A nanobody against a head decoration protein from Eubacteriales

The target was a head decoration protein from Eubacteriales, or possibly one domain of it. The site consisted mostly of loops, mixing aliphatic side chains, acidic groups and exposed backbone.

Target sequence: MSRTAFSQVDEYIPDNLIAGNTHPIDTKGFDLAVGTGTLVRGTLINKDGAICNKVGDVIDQPRGILANDATLSSTTITPSLIYISGDFRASEIIVGADVKVADFERELRMLGMFLK

Starting nanobody: EVQLVESGGGLVQPGGSLRLSCAASGRTFSTDIAGWYRQAPGKGRELVAGILVSSGLIGYADSVKGRFTISRDNAKNTLYLQMNSLRPEDTAVYYCAFIYYRLSGRTVYSYYYWGQGTLVTVSS

Modelled complex:
């Protein structure tokens, strides 16, 4: 009897975001701000539900890392899920165009999210 | 589409003040950064001041901090830059900018909407 070679492929295909299990992985429901387009798994989310960025001498406060892709609405918030602790691969985290992931390393570590 | 119209530039003596305005129309609600940039002759555009729209946080370039104040009137859809203690090195064309980000896969695209600019000349 032939079956697909990929019976759990989606669940096992590495997305590369999770970098290990040294620290507990935890998630929380979190509303994404109104906006346009799609945010992808691994996007760093600020305390107000948008991608982390900076402007001039001030930088966003990160809250967590988006766990699942989300399509934003221009008129309503988008309920979603973020990681609030764990070990994460820095190369898989997405931030705004004016920042680097490294700019958030210390605050993420204080929150329980460790970049590798 | 976003349309931006700057006003308020002019000639001013060192130590003087100017207030720039940027009237915005269109889809400003999806904007990620609203800000002022400037371009002096022979130089690239540089950030002067900006607002992270989602958080309301306000940032400045080091060269203007303490002298310039950005503000926004959401009811009038207008962005302001109050410029005090002006110096000759502040001479530039000042541009209002609205910036939004869009992801395509894992790539972040930046879309910039610029006004046409308003000239500020600080000269004795």
């Amino acid at each position: 009897m032939s079956r697909t070679a990929f019976s759990q492929v989606d669940e096992y295909i590495p997305d590369n975001l999770i970098a290990g299990n040294t620290h507990p992985i935890d998630t929380k429901g979190f509303d994404l701000a109104v906006g346009t387009g799609t945010l992808v798994r691994g996007t760093l989310i600020n305390k107000d539900g948008a991608i982390c960025n900076k402007v001039g001498d001030v930088i966003d406060q990160p809250r967590g890392i988006l766990a699942n892709d989300a399509t934003l609405s221009s008129t309503t918030i988008t309920p979603s899920l973020i990681y609030i602790s764990g070990d994460f691969r820095a190369s898989e985290i997405i931030v705004g165009a004016d920042v680097k992931v490294a700019d958030f390393e210390r605050e993420l570590r204080m929150l329980g999210m460790f970049l590798k | 589409e976003v349309q931006l119209v700057e006003s308020g530039g002019g000639l001013v003596q060192p130590g003087g003040s100017l207030r720039l305005s940027c009237a915005a129309s269109g889809r400003t609600f999806s904007t990620d950064i609203a800000g002022w940039y400037r371009q002096a002759p022979g130089k690239g555009r540089e950030l002067v001041a900006g607002i992270l729209v989602s958080s309301g946080l306000i940032g400045y370039a080091d060269s203007v901090k303490g002298r310039f104040t950005i503000s926004r009137d959401n009811a009038k859809n207008t962005l302001y830059l109050q410029m005090n203690s002006l110096r000759p090195e502040d001479t530039a064309v000042y541009y209002c900018a609205f910036i939004y980000y869009r992801l395509s896969g894992r790539t972040v695209y930046s879309y910039y909407y610029w006004g046409q600019g308003t000239l500020v000349t600080v000269s004795s």

Numbering is sequential along each chain, not by an antibody scheme, and all substitutions are in the binder. Initially, CDR2 and the nearby framework lay against target N46 and N53 through D60, while CDR3 reached target T36, L39, V40 and the stretch from S91 to D98. However plausible, the structures and binding effects described here were computed, not measured. Each mutant was made from, and compared with, the current lead.

1. Y101->Q was predicted to stabilize the complex. In CDR3, the tyrosine had packed against target N53 and hydrogen-bonded to N53 and D98. Glutamine kept that bonding, gave up the N53 packing, and instead lay against target A97 and bonded to its backbone. Binder V108 also settled against A97. A slim, flexible amide probably suited this polar spot better than a ring. The mutant became the current lead.

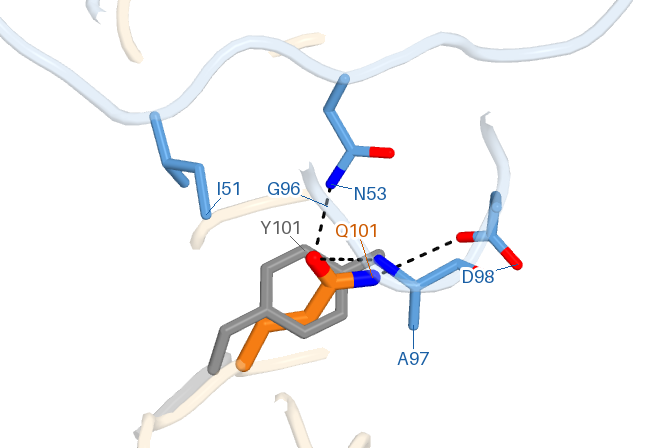
Y101->Q near target N53, A97 and D98, with the old side chain gray, the new one orange and target residues blue. Throughout, dashed lines are the polar contacts of just the one model drawn; some don't hold up in repeat predictions, and the text doesn't count them.

2. G105->A/Y112->L ranked worse and was dropped. Alanine only grazed target V40, as glycine had, while leucine lost the tyrosine's faint touch on target D98. Such marginal CDR3 contacts did not explain the decline.

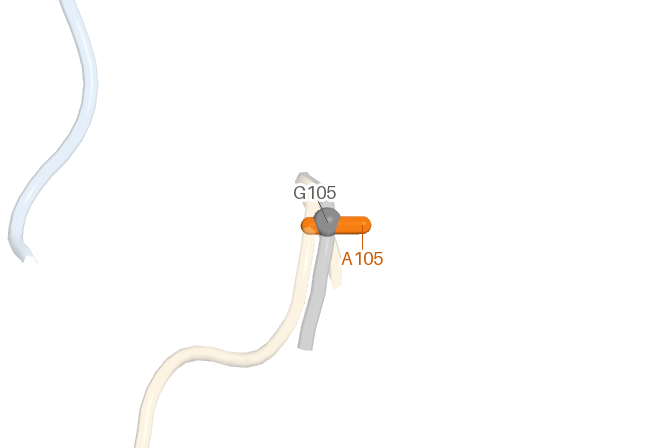
G105->A, with no target residue close enough to be drawn.

3. L52->P was predicted to destabilize the complex severely, and no reliable pose emerged. The leucine in CDR2 had rested on target N53, K54 and V55. Proline has less reach and restricts the backbone, so it may have both removed that packing and distorted the loop.

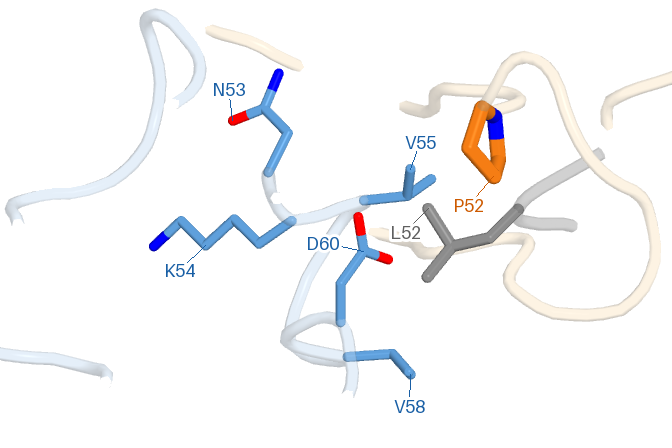
L52->P beside target N53, K54 and V55.

4. I33->Y/G105->P ranked far worse, with no dependable binding geometry. I33 in CDR1 had lightly touched target N53 through V55 and D98, and G105 had brushed target V40. Either crowding by the ring or a proline kink in CDR3 could have been responsible.

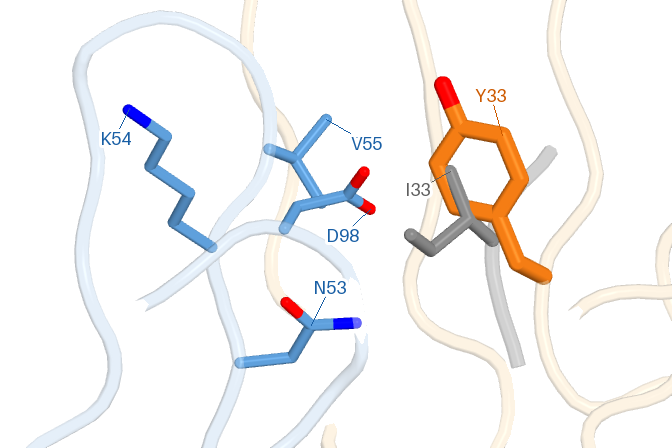
I33->Y near target N53, K54, V55 and D98.

5. With G50->E/I51->S/S54->I/G59->R, predicted binding was much weaker and the binder could not be placed with confidence. S54 had hydrogen-bonded to target N46, which an isoleucine side chain cannot do. The other positions had skimmed target V55, with G59 also near D57 and V58. Long, charged side chains may not have fitted where the glycines sat, but no single cause was isolated.

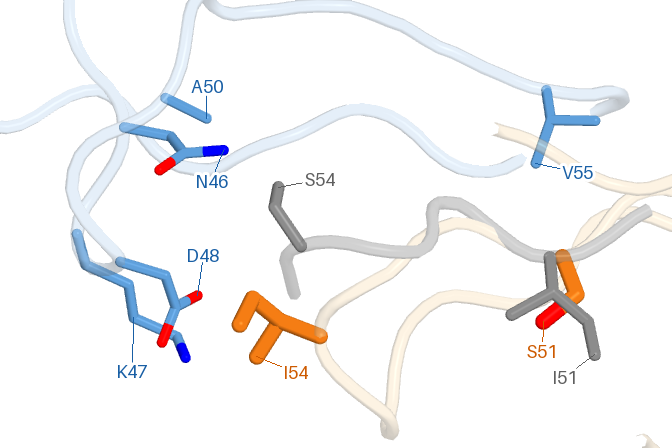
S54->I and I51->S, overlaid on the lead's pose, near target N46, D48 and V55.

6. L52->I/L103->I was predicted to bind better. I52 kept the packing on target N53 through V55 and extended it to D60, and binder I33 closed onto N53. I103 stayed on target L39 and V40 but drew away from I94, while binder Q101 lost its bond to the target A97 backbone. The added contacts suggested a snugger fit around position 52, although neither substitution was tested alone. Both were carried forward.

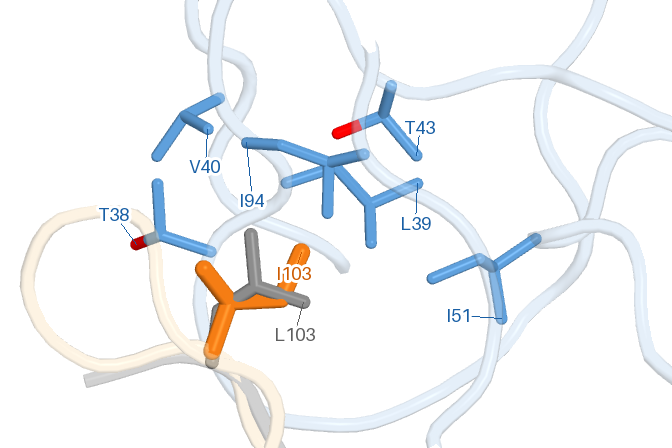
L103->I among target L39, V40 and I94.

7. L57->R/G59->P/Y100->T/I103->R ranked far below the current lead and yielded no credible pose. L57 had packed on target V58, G59 had lain along target V55 through V58, and Y100 had made no lasting contact. Arginine at 103 would bring charge to the hydrophobic target L39 and V40, one plausible liability alongside a proline in CDR2.

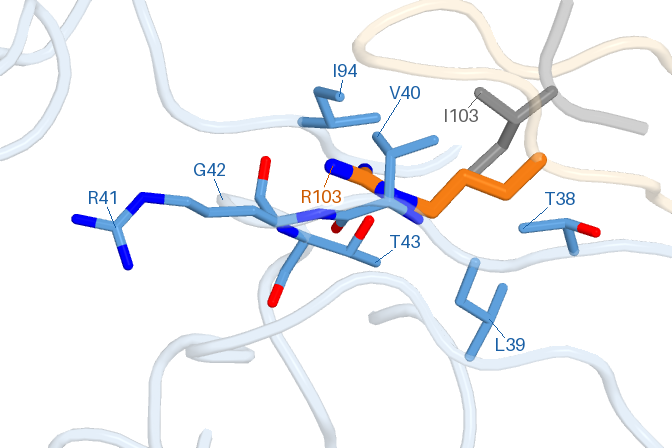
I103->R, overlaid on the lead's pose, near target L39, V40 and I94.

8. L57->K left predicted binding essentially unchanged and was not kept. Lysine preserved the packing on target V58, presumably through its aliphatic stem, and also lay against D60. It formed no salt bridge with that aspartate, so the charge apparently added little.

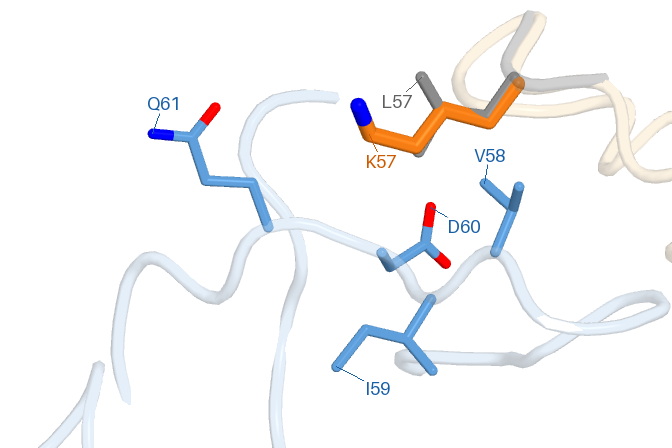
L57->K beside target V58 and D60.

9. For S30->G/L57->Y/I58->T/V108->T, predicted binding was stronger. Y57 spread from target V58 onto D60 and Q61. T108, similar in shape to valine, kept the packing on target G96 and A97 and added a hydrogen bond to the V95 backbone. Binder I103 regained target I94. G30 loosened the contact with target T36, and T58 remained peripheral. The broad ring and the new hydroxyl at 108 were likely contributors, though their effects were not separated. This mutant became the current lead.

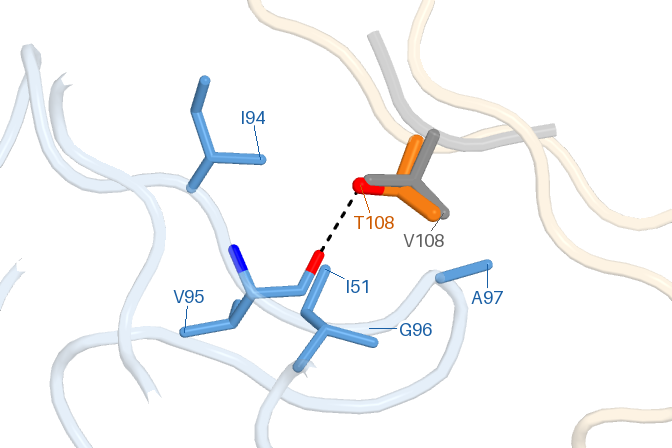
V108->T beside target V95, G96 and A97.

10. R27->N/F29->Y/T58->N/G105->L ranked about level with the current lead, which was retained. In CDR1, Y29 hydrogen-bonded to the backbone of target G35 and S74 but gave up the phenylalanine's packing on V34. N27 and L105 lost slight contacts, N58 stayed marginal, and binder R106 no longer packed on target E92. Gains and losses may have cancelled.

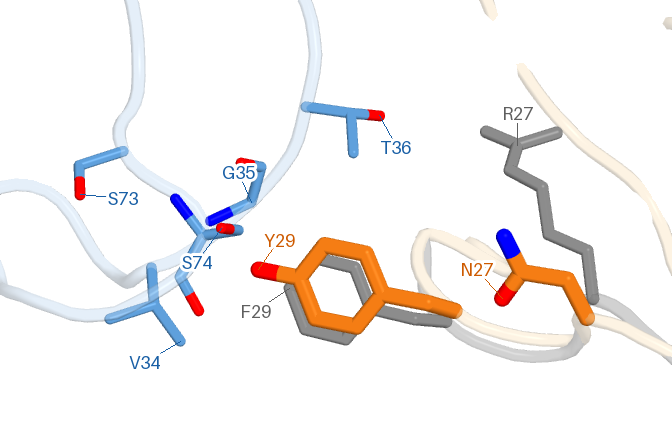
F29->Y and R27->N near target V34, G35, T36 and S74.

11. F29->L/G50->R/S54->R/Y109->F was predicted to destabilize the complex greatly, leaving its arrangement unresolved. The substitutions removed the ring lying on target V34 through T36 and S74, and the serine bonded to target N46. Y109 had only grazed target A97. An arginine at 50, where glycine had approached target V55, may also have been too large.

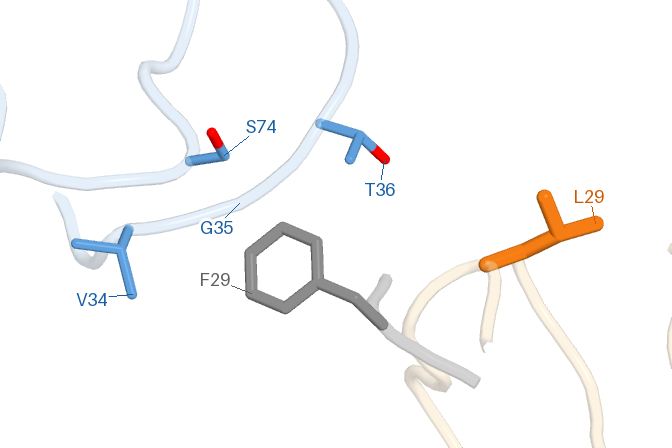
F29->L, overlaid on the lead's pose, near target V34, G35, T36 and S74.

12. I33->G/I52->T was predicted to bind far worse. Both isoleucines had packed on target N53. With smaller residues the binder shifted, and T52 moved off target N53 through V55 to lie on V58 through D60. Binder F29 left target T36 and S74, and binder S54 lost its bond to target N46. New contacts with target A33, D48 and V55 did not compensate. The lost hydrophobic bulk had probably held the binder in register.

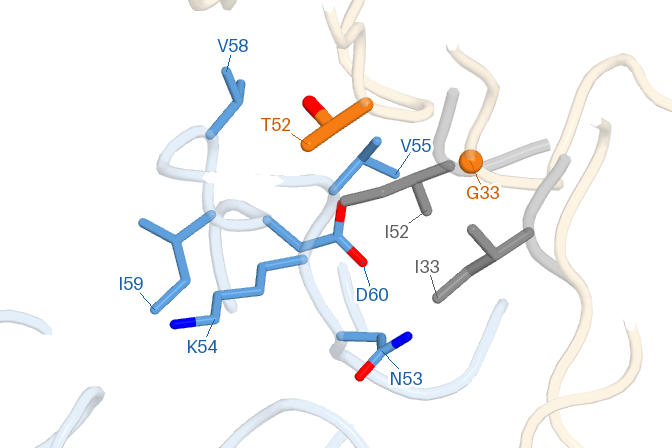
I52->T and I33->G near target N53 through V55 and V58 through D60.

13. S55->Y/I103->L ranked much worse. Tyrosine exchanged the serine's hydrogen bond to target D60 for one to Q61 and packed on K47, D48 and Q61. Despite some gains elsewhere, binder Y60 lost its backbone pairing with target D57, and binder I52 and Y57 left target N53 and D60, respectively. L103 kept the isoleucine's contacts and had served in earlier leads, making the bulky tyrosine the likelier cause.

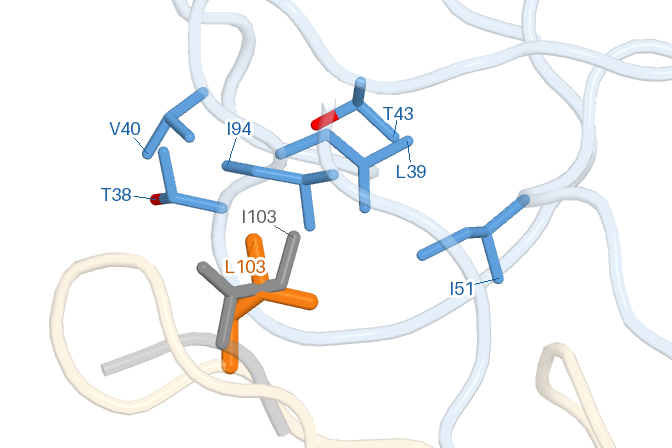
I103->L among target L39, V40 and I94.

14. With S54->T/I103->R/G105->L/R106->K, predicted binding was far weaker and no trustworthy pose was found. R106 had formed a salt bridge with target E92, packed on E92 and I94, and bonded to the R41 and E92 backbone, a network lysine could hardly reproduce. Arginine again faced the hydrophobic patch at 103, and the serine bonded to target N46 was altered too, so the cause remained ambiguous.

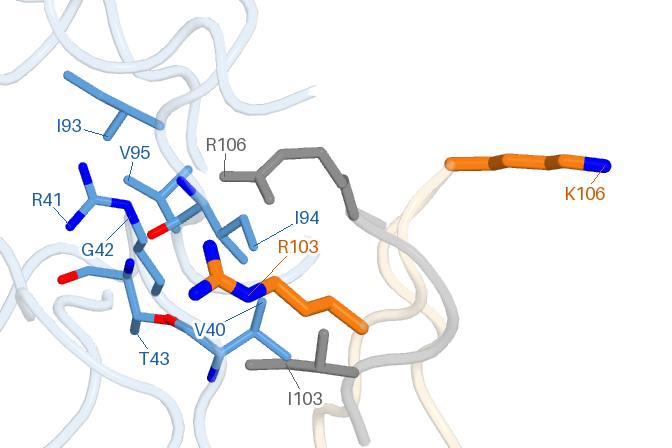
I103->R and R106->K, overlaid on the lead's pose, near target V40, R41 and I94.

15. S54->N/S55->V/G59->D/Y112->G also ranked far worse, without a convincing docked position. It replaced the serines bonded to target N46 and D60 and removed a light touch on target D98. Aspartate at 59 would sit close to target D57, where repulsion or crowding may have contributed.

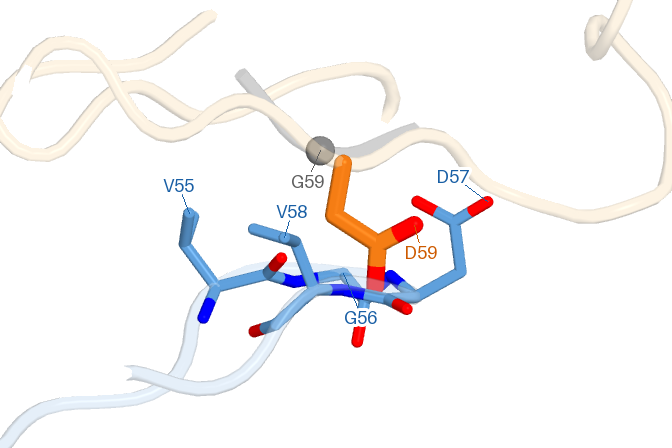
G59->D, overlaid on the lead's pose, along target V55 through V58.

16. S55->K was predicted to destabilize the complex sharply. The serine's hydrogen bond to target D60 disappeared, and lysine merely brushed target D48 and D60 despite its complementary charge. Together with mutant 13, this suggested that the position needed a short hydrogen-bonding group rather than a long or bulky one.

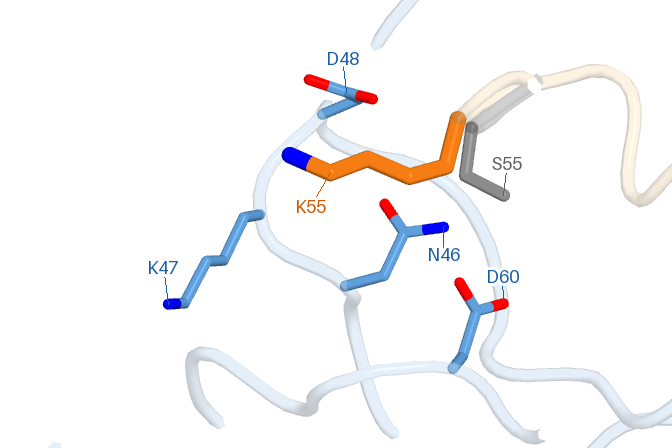
S55->K near target N46, K47, D48 and D60.

17. Y112->E made no appreciable difference to predicted binding and was not adopted. The tyrosine had only skimmed target D98, and glutamate made no persistent contact, consistent with a position at the edge of the interface.

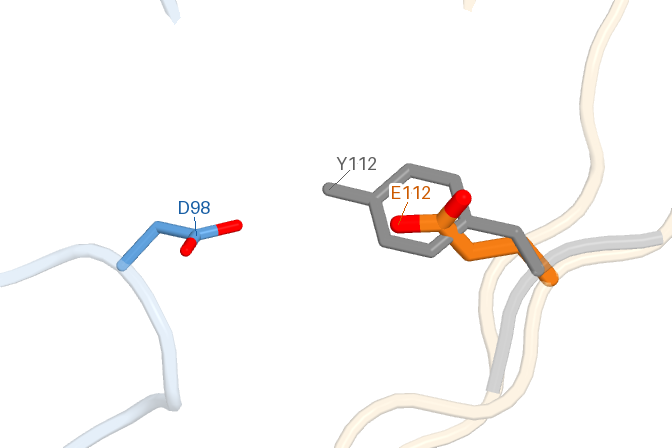
Y112->E near target D98.

The best design was mutant 9, which ranked far better than the start and had a confidently predicted interface. It carried S30->G/L52->I/L57->Y/I58->T/Y101->Q/L103->I/V108->T.

Final nanobody: EVQLVESGGGLVQPGGSLRLSCAASGRTFGTDIAGWYRQAPGKGRELVAGIIVSSGYTGYADSVKGRFTISRDNAKNTLYLQMNSLRPEDTAVYYCAFIYQRISGRTTYSYYYWGQGTLVTVSS

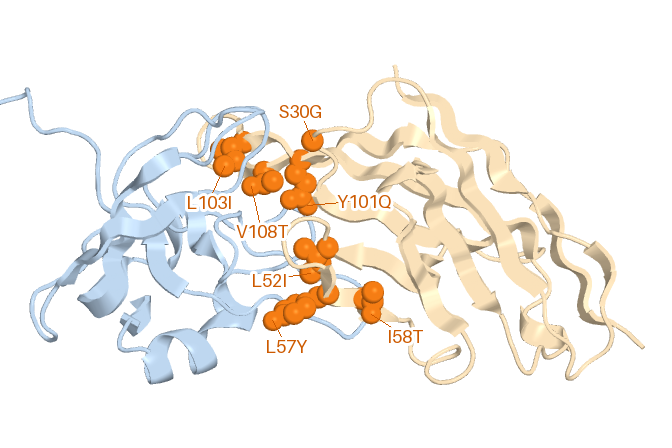
The final complex, with the target pale blue, the binder pale orange and side chains that differ from the start as orange spheres.

Against target N53 through D60, the predictions favored aliphatic side chains at binder positions 33 and 52, with room for tyrosine at 57. Framework L47, Y60 and K65, never varied, supplied packing on target V55, and backbone pairing and a salt bridge with D57. Serine was favored at 55 for target D60, and less certainly at 54 for target N46. An aromatic ring at 29 covered the target loop around G35.

In CDR3, the predictions favored glutamine at 101 beside target N53 and an aliphatic residue at 103 on target L39, V40 and I94. The best design also used arginine at 106 for target E92 and threonine at 108 for the target V95 backbone. The clearest things to avoid were proline at 52 and lysine at 55. Shrinking 33 and 52 together, putting tyrosine at 55 or arginine at 103, and replacing G50 or G59 were also disfavored, though seen only alongside other substitutions.